Researcher: The target is a polymerase nucleotidyl transferase domain-containing protein from Coriobacteriales: MLQISTIRDAASRTAQKHGLAKVTLFGSHAQGDADDTSDVDLVIETSAPLGFARGAIYNELEQELGCPVDLIFGASNLYPFVRETYDREGVTLYEA

The starting antibody Fv, numbered sequentially along each chain, is: VH: QITLKESGPTLVKPTQTLTLTCTFSGFLLKTVLIMISWIRQPPGKALEWLASINYADRKFYNPSLKSRLTVTKDTSKNQVVLTMTNMDPVDTATYYCARRKNPILDYWGQGTLVTVSS VL: DIQMTQSPSSLSTSVGDRVTITCRASQDINLNLAWYQQKPGKAPKLLIYDADLLWSGVASRFSGSGSGTDFTFTISSLQPEDVATYFCQQSYSIEPTFGQGTKLEIK

The predicted pose of the binder on its target:
């Protein structure tokens, strides 16, 4: 099972490479509730449109972490009931 | 390996209540991101979302069908149950359960055809 | 609710041709659009999400583009195994809605 420190290191490297503004972990890994089947759930904030870089970010993180990742580009794209949990339980991994 | 499978009757008479069970494996319904969703497809027609339920028993229904639908779960059995009242021949469709991980429907069951006729 | 309108409703073309299918949303949905493939008698399969991101294991001949209200799905070179119905889905709201589908055939 992945440790949050490993996830933070991968997220920080990818964020610096692509000029991301913020990366936040949430879901089962942030809740301390992850198991071997858990995806890594990340919310990414950017200051500029990513365009094709979104796919590269996805591929790089999956490759570095060796497990499925789910990326949400912007907390504004979370459904309201998900956003409540994100605001309460999200763990900031990187902030520029 | 993530799987979902629909089970229940394949033939229902008009006015009867349909009960379908979705049994899933390879994941747990334990985070806010994951819902089990029911979607139907009448023969040759578009997919129509019916209902979703998450781990915390938050339930969402298609507004046009809400009065006829109930979705419940039994997490100890990895099951979600859809009930649809007052069935009519126009409700003949293939009924799917699917995993919804905000915002996509990433894994689907094979579907079960339910025919409503007298 | 958010209505999704696809064009065309059916398309018959040749192996190797470029295929283009469009989807229009009744309101701005930003990038929140997915494309699915459905073969007869089978469950839908996700191909593209967030308008232009390829789902895992999906062939590179499939692509998507667009934002706001107008979206395009493209098969760069049609293969025989691509005979299917294709449809879009808005993922913007909790209540997903689907395009009516485009039936793709080989002539």
């Amino acid at each position: 099972m992945l440790q949050i420190s490993t996830i933070r290191d991968a997220a920080s490297r990818t964020a610096q490479k692509h000029g991301l503004a913020k990366v936040t972990l949430f879901g089962s890994h942030a809740q301390g509730d992850a198991d071997d089947t858990s995806d890594v759930d990340l919310v990414i904030e950017t200051s500029a449109p990513l365009g094709f870089a979104r796919g590269a970010i996805y591929n790089e993180l999956e490759q570095e972490l060796g497990c499925p990742v789910d990326l949400i580009f912007g907390a504004s794209n979370l459904y309201p009931f998900v956003r409540e949990t994100y605001d309460r339980e999200g763990v900031t991994l990187y902030e520029a | 390996q993530i799987t979902l499978k629909e089970s229940g009757p394949t033939l229902v008479k008009p006015t009867q209540t349909l009960t379908l069970t979705c049994t899933f494996s390879g994941f747990l319904l334990k985070t806010v991101l994951i819902m089990i969703s029911w979607i139907r497809q009448p023969p040759g027609k578009a997919l129509e979302w019916l209902a979703s339920i998450n781990y915390a028993d938050r339930k969402f229904y298609n507004p046009s069908l809400k009065s006829r639908l109930t979705v419940t779960k039994d997490t100890s059995k990895n099951q979600v149950v859809l009930t649809m009242t007052n069935m009519d021949p126009v409700d003949t469709a293939t009924y799917y359960c699917a995993r919804r991980k905000n915002p996509i429907l990433d894994y689907w069951g094979q579907g079960t055809l339910v025919t409503v006729s007298s | 609710d958010i209505q999704m309108t696809q064009s065309p409703s059916s398309l018959s073309t040749s192996v190797g041709d470029r295929v283009t299918i469009t989807c229009r949303a009744s309101q701005d949905i930003n990038l929140n659009l997915a494309w699915y493939q459905q073969k007869p008698g089978k469950a839908p399969k996700l191909l593209i999400y967030d308008a232009d991101l390829l789902w895992s294991g999906v062939a590179s001949r499939f692509s998507g583009s667009g934002s706001g209200t107008d979206f395009t799905f493209t098969i760069s070179s049609l293969q025989p195994e691509d005979v299917a119905t294709y449809f879009c889905q808005q993922s913007y709201s909790i209540e997903p809605t689907f395009g009516q589908g485009t039936k793709l055939e080989i002539k």

Modeller: All structures and shifts in binding here are computed predictions, not measurements.

Researcher: The first step changes VH valine 32 to asparagine, VH leucine 33 to isoleucine and VL asparagine 32 to proline. What happens?

Modeller: In CDR-H1, Val32 rests against target Phe81, Val82 and Thr85, and Leu33 against target Phe26 and Asp41. VL Asn32 grazes target Asn77. The variant ranks worse, with no reliable pose. Polar asparagine may suit that largely hydrophobic patch poorly.

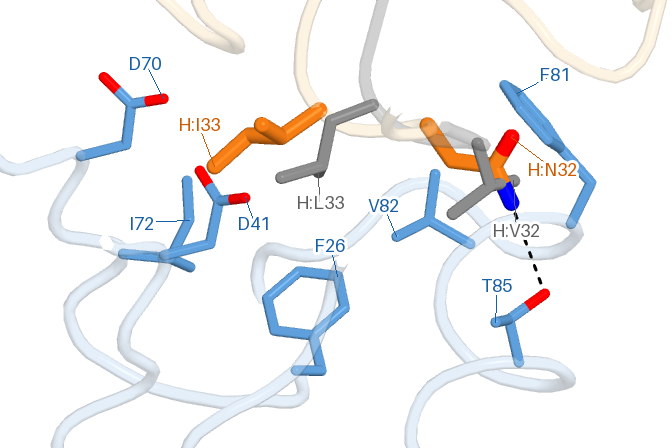
VH valine 32 to asparagine and leucine 33 to isoleucine, with old side chains gray, new ones orange and target residues, including Phe26 and Phe81, blue. Dashes in these pictures mark polar contacts in a single prediction; the discussion ignores those that don't recur across predictions.

Researcher: And VH glycine 26 to glutamine, valine 32 to arginine and leucine 33 to tyrosine?

Modeller: Gly26 skims target Thr37, while the other two cover that same patch. This is predicted to weaken binding. Crowding is plausible, but the geometry is uncertain.

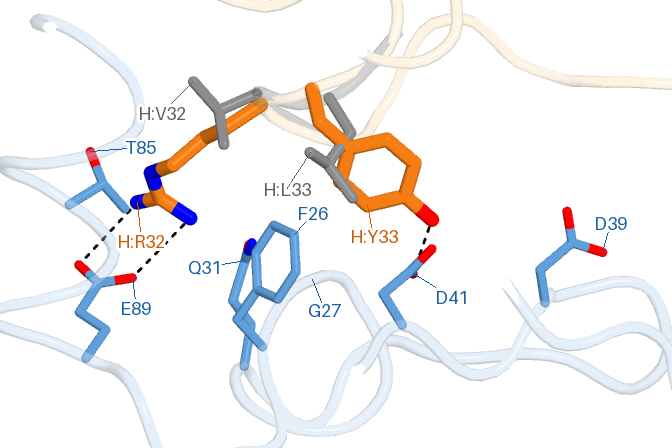
VH valine 32 to arginine and leucine 33 to tyrosine, near target Phe26, Asp41 and Thr85.

Researcher: What about VH arginine 58 to tryptophan, with VL tryptophan 55 to leucine and serine 93 to leucine?

Modeller: Arg58 in CDR-H2 leans on target Phe81, Ser93 in CDR-L3 hydrogen-bonds through its backbone to target Tyr79, and Trp55 has no lasting contact. The combination comes out behind in the prediction, without a dependable structure to explain why.

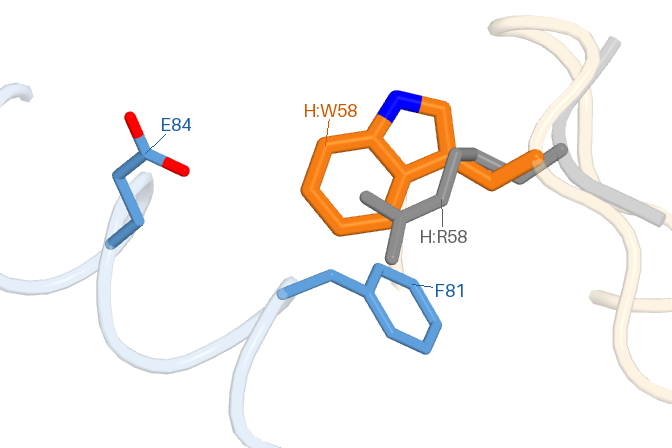
VH arginine 58 to tryptophan, beside target Phe81 and Glu84.

Researcher: Next, VH threonine 31 to histidine and proline 103 to arginine?

Modeller: Thr31 touches target Ser28, and Pro103 in CDR-H3 brushes target Tyr79. The pair is predicted to boost binding and enters the working design. His31 keeps Ser28 and hydrogen-bonds to target Gln31. Arg103 lies along target Asn77 and Tyr79, bonding to the Asn77 backbone. These gains apparently outweigh lost contacts, including VH Lys30's salt bridge to target Asp35.

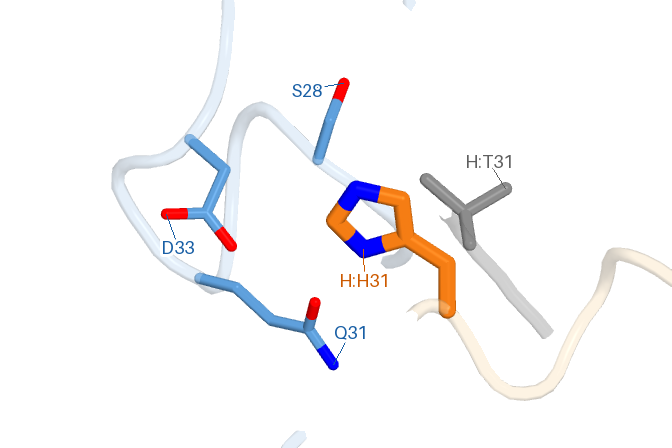
VH threonine 31 to histidine, with target Ser28, Gln31 and Asp33.

Researcher: How about VH arginine 100 to methionine and lysine 101 to tyrosine?

Modeller: In CDR-H3, Arg100 hydrogen-bonds to target Tyr79, and Lys101 forms salt bridges with target Asp39, Asp41 and Asp70. This ranks far worse. No trustworthy pose emerges, but removing positive charge from beside an acidic cluster is the likely cost.

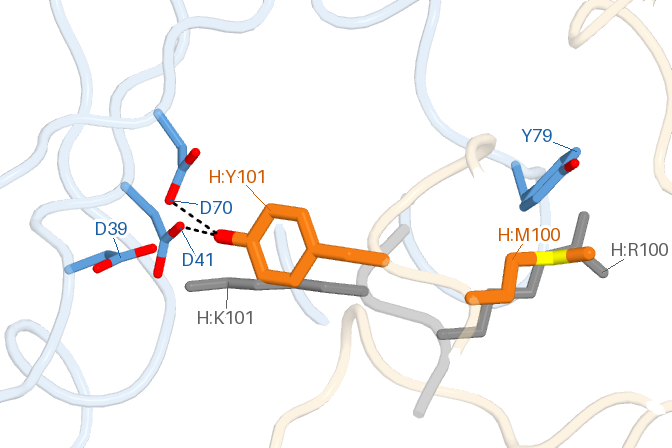
VH arginine 100 to methionine and lysine 101 to tyrosine, with target Asp39, Asp41, Asp70 and Tyr79.

Researcher: And VH leucine 33 to isoleucine and lysine 101 to glutamine, plus VL tyrosine 92 to arginine?

Modeller: Leu33 meets target Phe26 and Asp41, Lys101 the aspartates, and Tyr92 just reaches target Tyr79. The step is predicted to diminish binding. Ile33 finds target Phe26, Ile72 and Val82, and Arg92 stays peripheral. Neutral Gln101 touches target Asp70 but forms no salt bridges, probably the main loss.

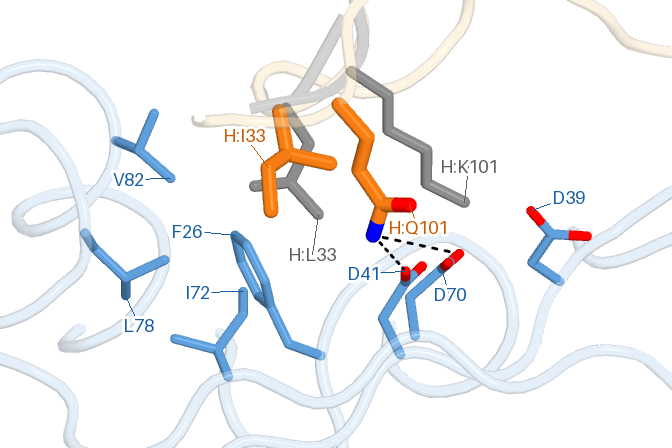
VH leucine 33 to isoleucine and lysine 101 to glutamine, near target Phe26, Asp41 and Asp70.

Researcher: What of VH valine 32 to proline, with VL serine 91 to glycine and serine 93 to arginine?

Modeller: Val32 now contacts target Phe26, Val82 and Thr85, and both serines bond to target Tyr79. Predicted binding is essentially unchanged. Pro32 keeps Phe26 and Thr85, and the Tyr79 bonds survive, presumably because they use the VL backbone.

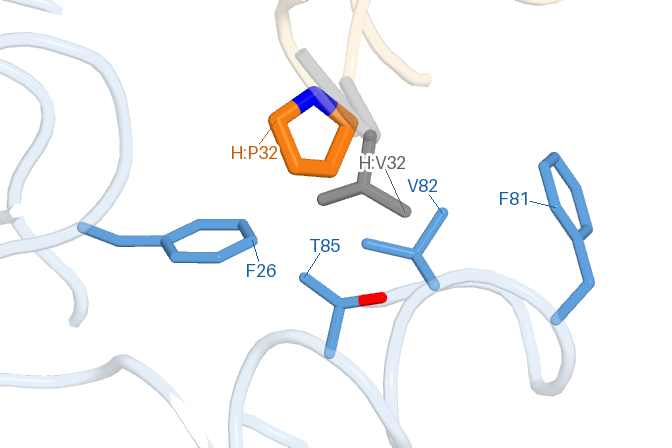
VH valine 32 to proline, among target Phe26, Val82 and Thr85.

Researcher: Suppose VH valine 32 to proline comes with VH arginine 58 to lysine and VL serine 93 to glutamate?

Modeller: The originals touch the target's Phe26 patch, Phe81 and Tyr79, respectively. This ranks about the same. Pro32 sits as before, Lys58 still meets Phe81 and Glu93 retains the backbone bond, so VL 93 seems to tolerate either charge.

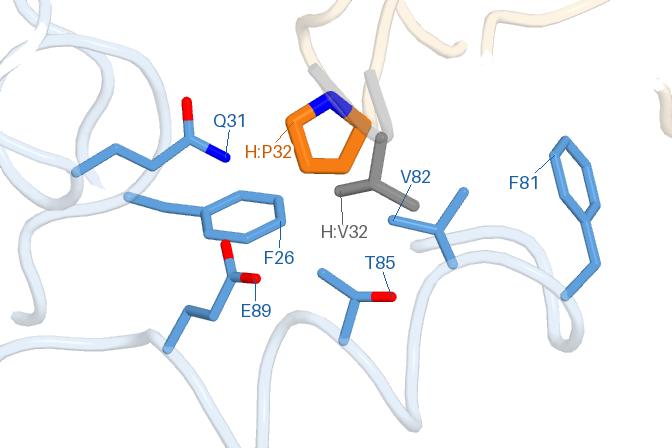
VH valine 32 to proline, with target Phe26, Gln31 and Thr85.

Researcher: And VH valine 32 to methionine, leucine 33 to glutamate and asparagine 54 to leucine?

Modeller: Val32 and Leu33 share target Phe26, Leu33 also meets target Asp41, and Asn54 in CDR-H2 grazes target Phe81. The changes are predicted to destabilize the complex. Met32 and Leu54 both contact Phe81, but Glu33 puts negative charge beside Asp41, suggesting repulsion.

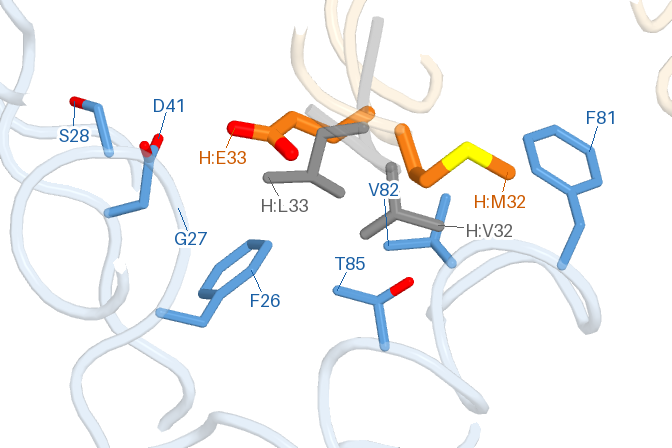
VH valine 32 to methionine and leucine 33 to glutamate, near target Phe26, Asp41 and Phe81.

Researcher: What about VH histidine 31 to threonine with VL serine 93 to aspartate?

Modeller: His31 engages target Ser28 and Gln31, and Ser93 target Tyr79. The prediction comes out level. Thr31 settles against target Gly27 and Gln31, and Asp93 keeps the backbone bond. This hints that VH Arg103 supplies most of the earlier gain.

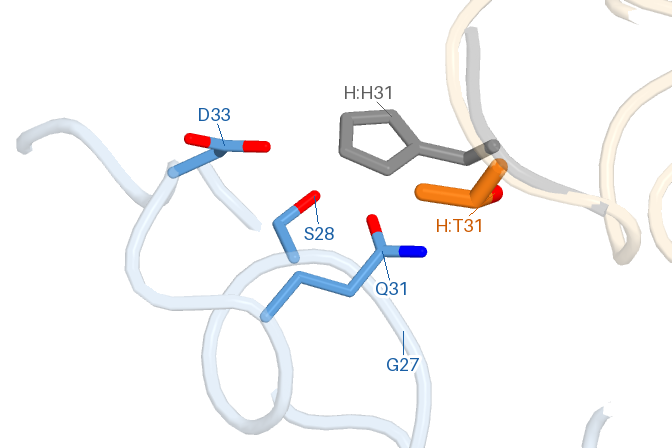
VH histidine 31 to threonine, beside target Gly27, Ser28 and Gln31.

Researcher: Then VH valine 32 to proline with VL isoleucine 94 to valine?

Modeller: Val32 occupies the target's Phe26 patch, while Ile94 spans target Tyr79 and Phe81. The ranking hardly moves. The shorter Val94 loses Phe81, but VH His31 gains a hydrogen bond to target Asp41 and VH Leu33 reaches target Ile72, perhaps compensating.

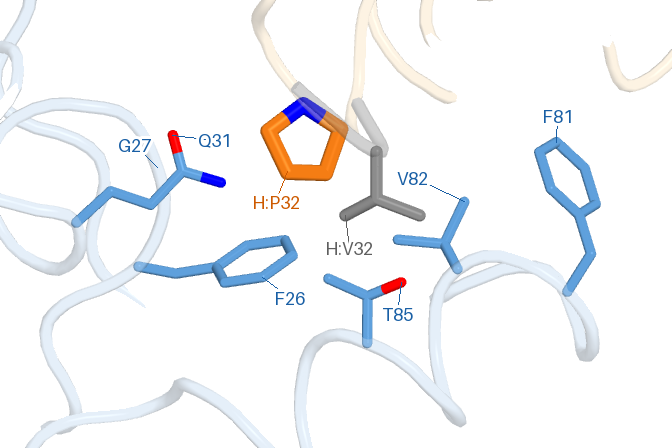
VH valine 32 to proline, near target Phe26, Phe81 and Thr85.

Researcher: How does VH asparagine 54 to glutamate fare with VL serine 91 to asparagine and serine 93 to aspartate?

Modeller: Asn54 lightly touches target Phe81, and the serines bond to target Tyr79. Predicted binding holds steady. Glu54 rests on Phe81 and the backbone bonds persist, again apparently indifferent to the side chains.

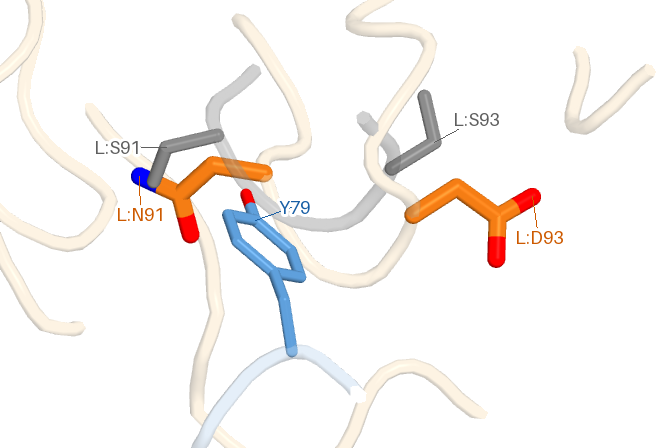
VL serine 91 to asparagine and serine 93 to aspartate, with target Tyr79.

Researcher: And VH asparagine 102 to glutamate with VL aspartate 52 to glycine?

Modeller: Asn102 skims target Ile72 and Asn77 through Tyr79, while Asp52 in CDR-L2 pairs with target Arg54. The ranking is roughly a tie. Glu102 contacts target Leu78 and Tyr79 and bonds to the latter's backbone, possibly offsetting the lost salt bridge.

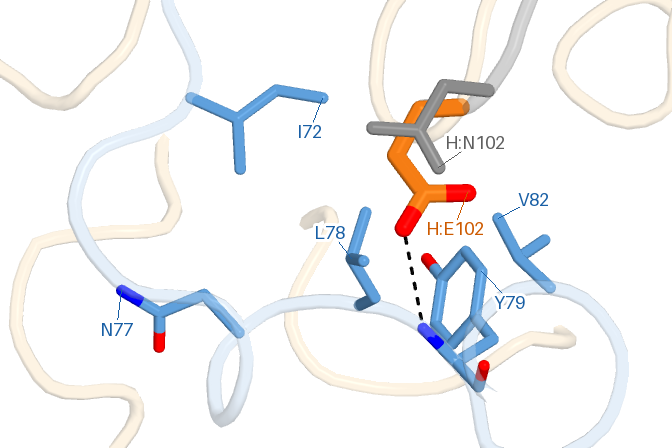
VH asparagine 102 to glutamate, beside target Leu78 and Tyr79.

Researcher: What about VH methionine 35 to valine and VL aspartate 50 to arginine?

Modeller: Met35 lies against target Phe81, and Asp50's backbone bonds to target Arg54. This is predicted to weaken binding. Val35 falls short of Phe81, and Arg50 loses the bond while bringing positive charge near Arg54. Either could be responsible.

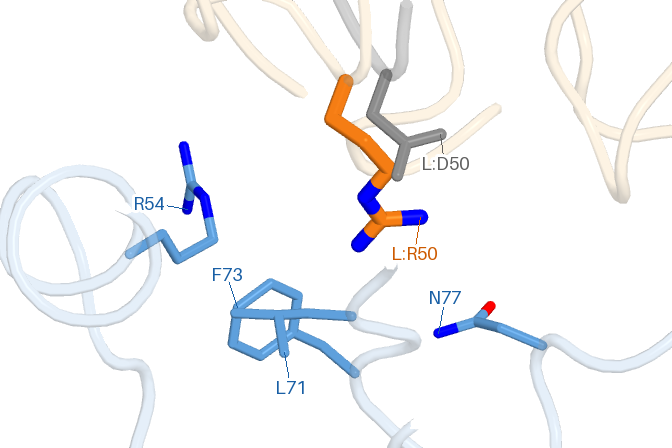
VL aspartate 50 to arginine, near target Arg54, Phe73 and Asn77.

Researcher: Next, VH valine 32 to proline and isoleucine 104 to arginine, with VL serine 91 to glycine?

Modeller: Val32 covers the target's Phe26 patch, Ser91 bonds to target Tyr79, and Ile104 in CDR-H3 has no consistent partner. This comes out ahead in the prediction and becomes the working design. Arg104 adds a salt bridge to target Asp70. It is the likeliest cause, since the other two changes appear together in an earlier neutral step.

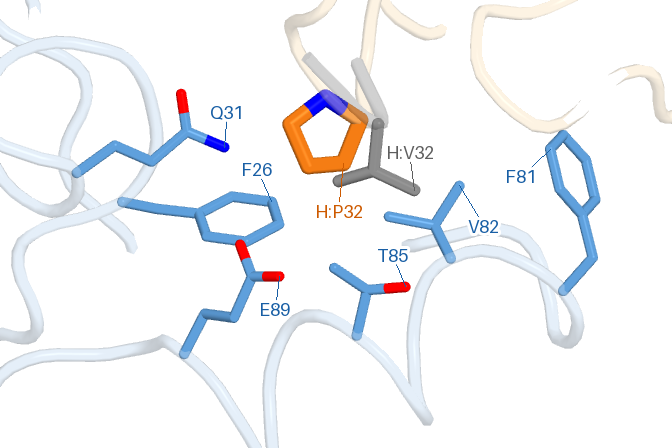
VH valine 32 to proline, with target Phe26, Val82 and Thr85.

Researcher: And VH proline 32 to valine with asparagine 102 to arginine?

Modeller: Pro32 touches target Phe26 and Thr85, and Asn102 remains loosely beside target Ile72 and Tyr79. There is no appreciable predicted difference. Val32 adds target Phe81 and Val82, while Arg102 meets Ile72 and pairs with target Asp70. That aspartate may already be satisfied by VH Lys101 and Arg104.

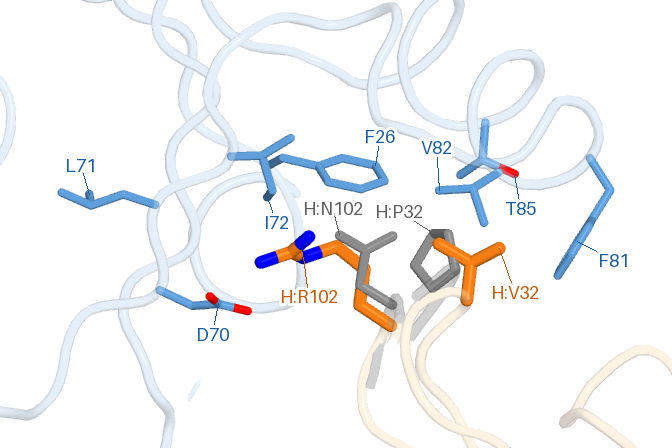
VH proline 32 to valine and asparagine 102 to arginine, near target Phe26, Asp70 and Ile72.

Researcher: What of VH asparagine 54 to tyrosine, tyrosine 55 to lysine and arginine 58 to lysine?

Modeller: Asn54 brushes target Phe81, Arg58 rests on it, and Tyr55 grazes target Thr85. These changes are predicted to stabilize the complex and are kept. Tyr54 now sits against Phe81, while the lysines retain their predecessors' contacts. Aromatic packing plausibly helps, though no change is isolated.

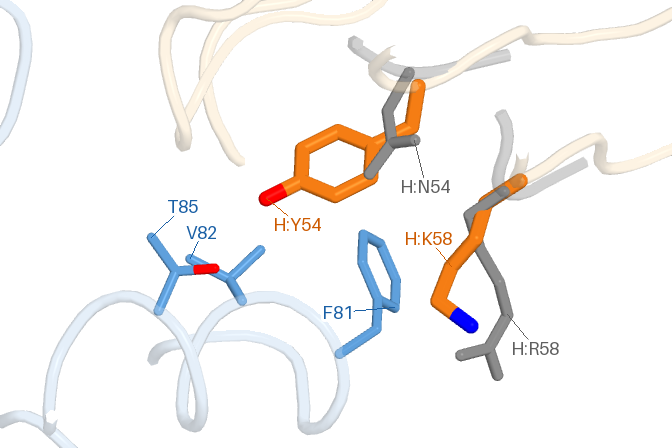
VH asparagine 54 to tyrosine and arginine 58 to lysine, with target Phe81, Val82 and Thr85.

Researcher: Which design is best overall?

Modeller: That one, carrying VH His31, Pro32, Tyr54, Lys55, Lys58, Arg103 and Arg104, plus VL Gly91. It ranks far better than the start, with a confidently predicted interface: VH: QITLKESGPTLVKPTQTLTLTCTFSGFLLKHPLIMISWIRQPPGKALEWLASIYKADKKFYNPSLKSRLTVTKDTSKNQVVLTMTNMDPVDTATYYCARRKNRRLDYWGQGTLVTVSS VL: DIQMTQSPSSLSTSVGDRVTITCRASQDINLNLAWYQQKPGKAPKLLIYDADLLWSGVASRFSGSGSGTDFTFTISSLQPEDVATYFCQQGYSIEPTFGQGTKLEIK

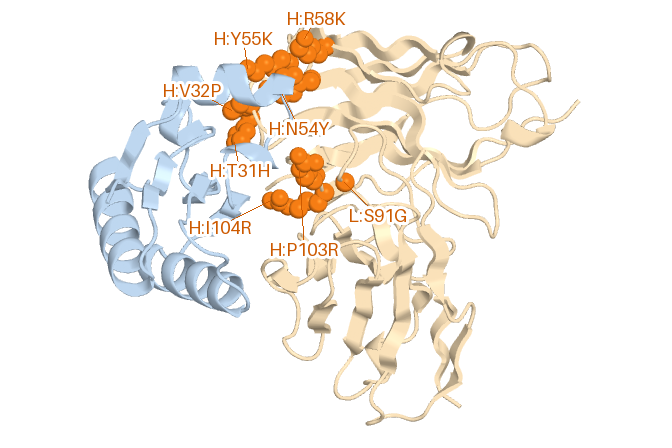
The whole final complex, with the target pale blue, the binder pale orange and side chains that differ from the start as orange spheres.

Researcher: So what does this target want from a binder?

Modeller: The predictions favor a positively charged CDR-H3: VH Lys101 facing target Asp39, Asp41 and Asp70, VH Arg104 reinforcing it, and VH Arg100 and Arg103 hydrogen-bonding around target Tyr79 and Asn77. They also favor hydrophobic or aromatic cover for target Phe81 from VH Met35, Tyr54 and Phe60, and for target Phe26 from proline or valine at VH 32 and leucine at VH 33. VL 91 and 93 hold Tyr79 through their backbones and accept several side chains.

Because the changes come in groups, the warnings are inferences: avoid neutralizing VH 101, shortening VH 35, putting bulky polar residues at VH 32 and 33, or placing like charges beside target Asp41 and Arg54.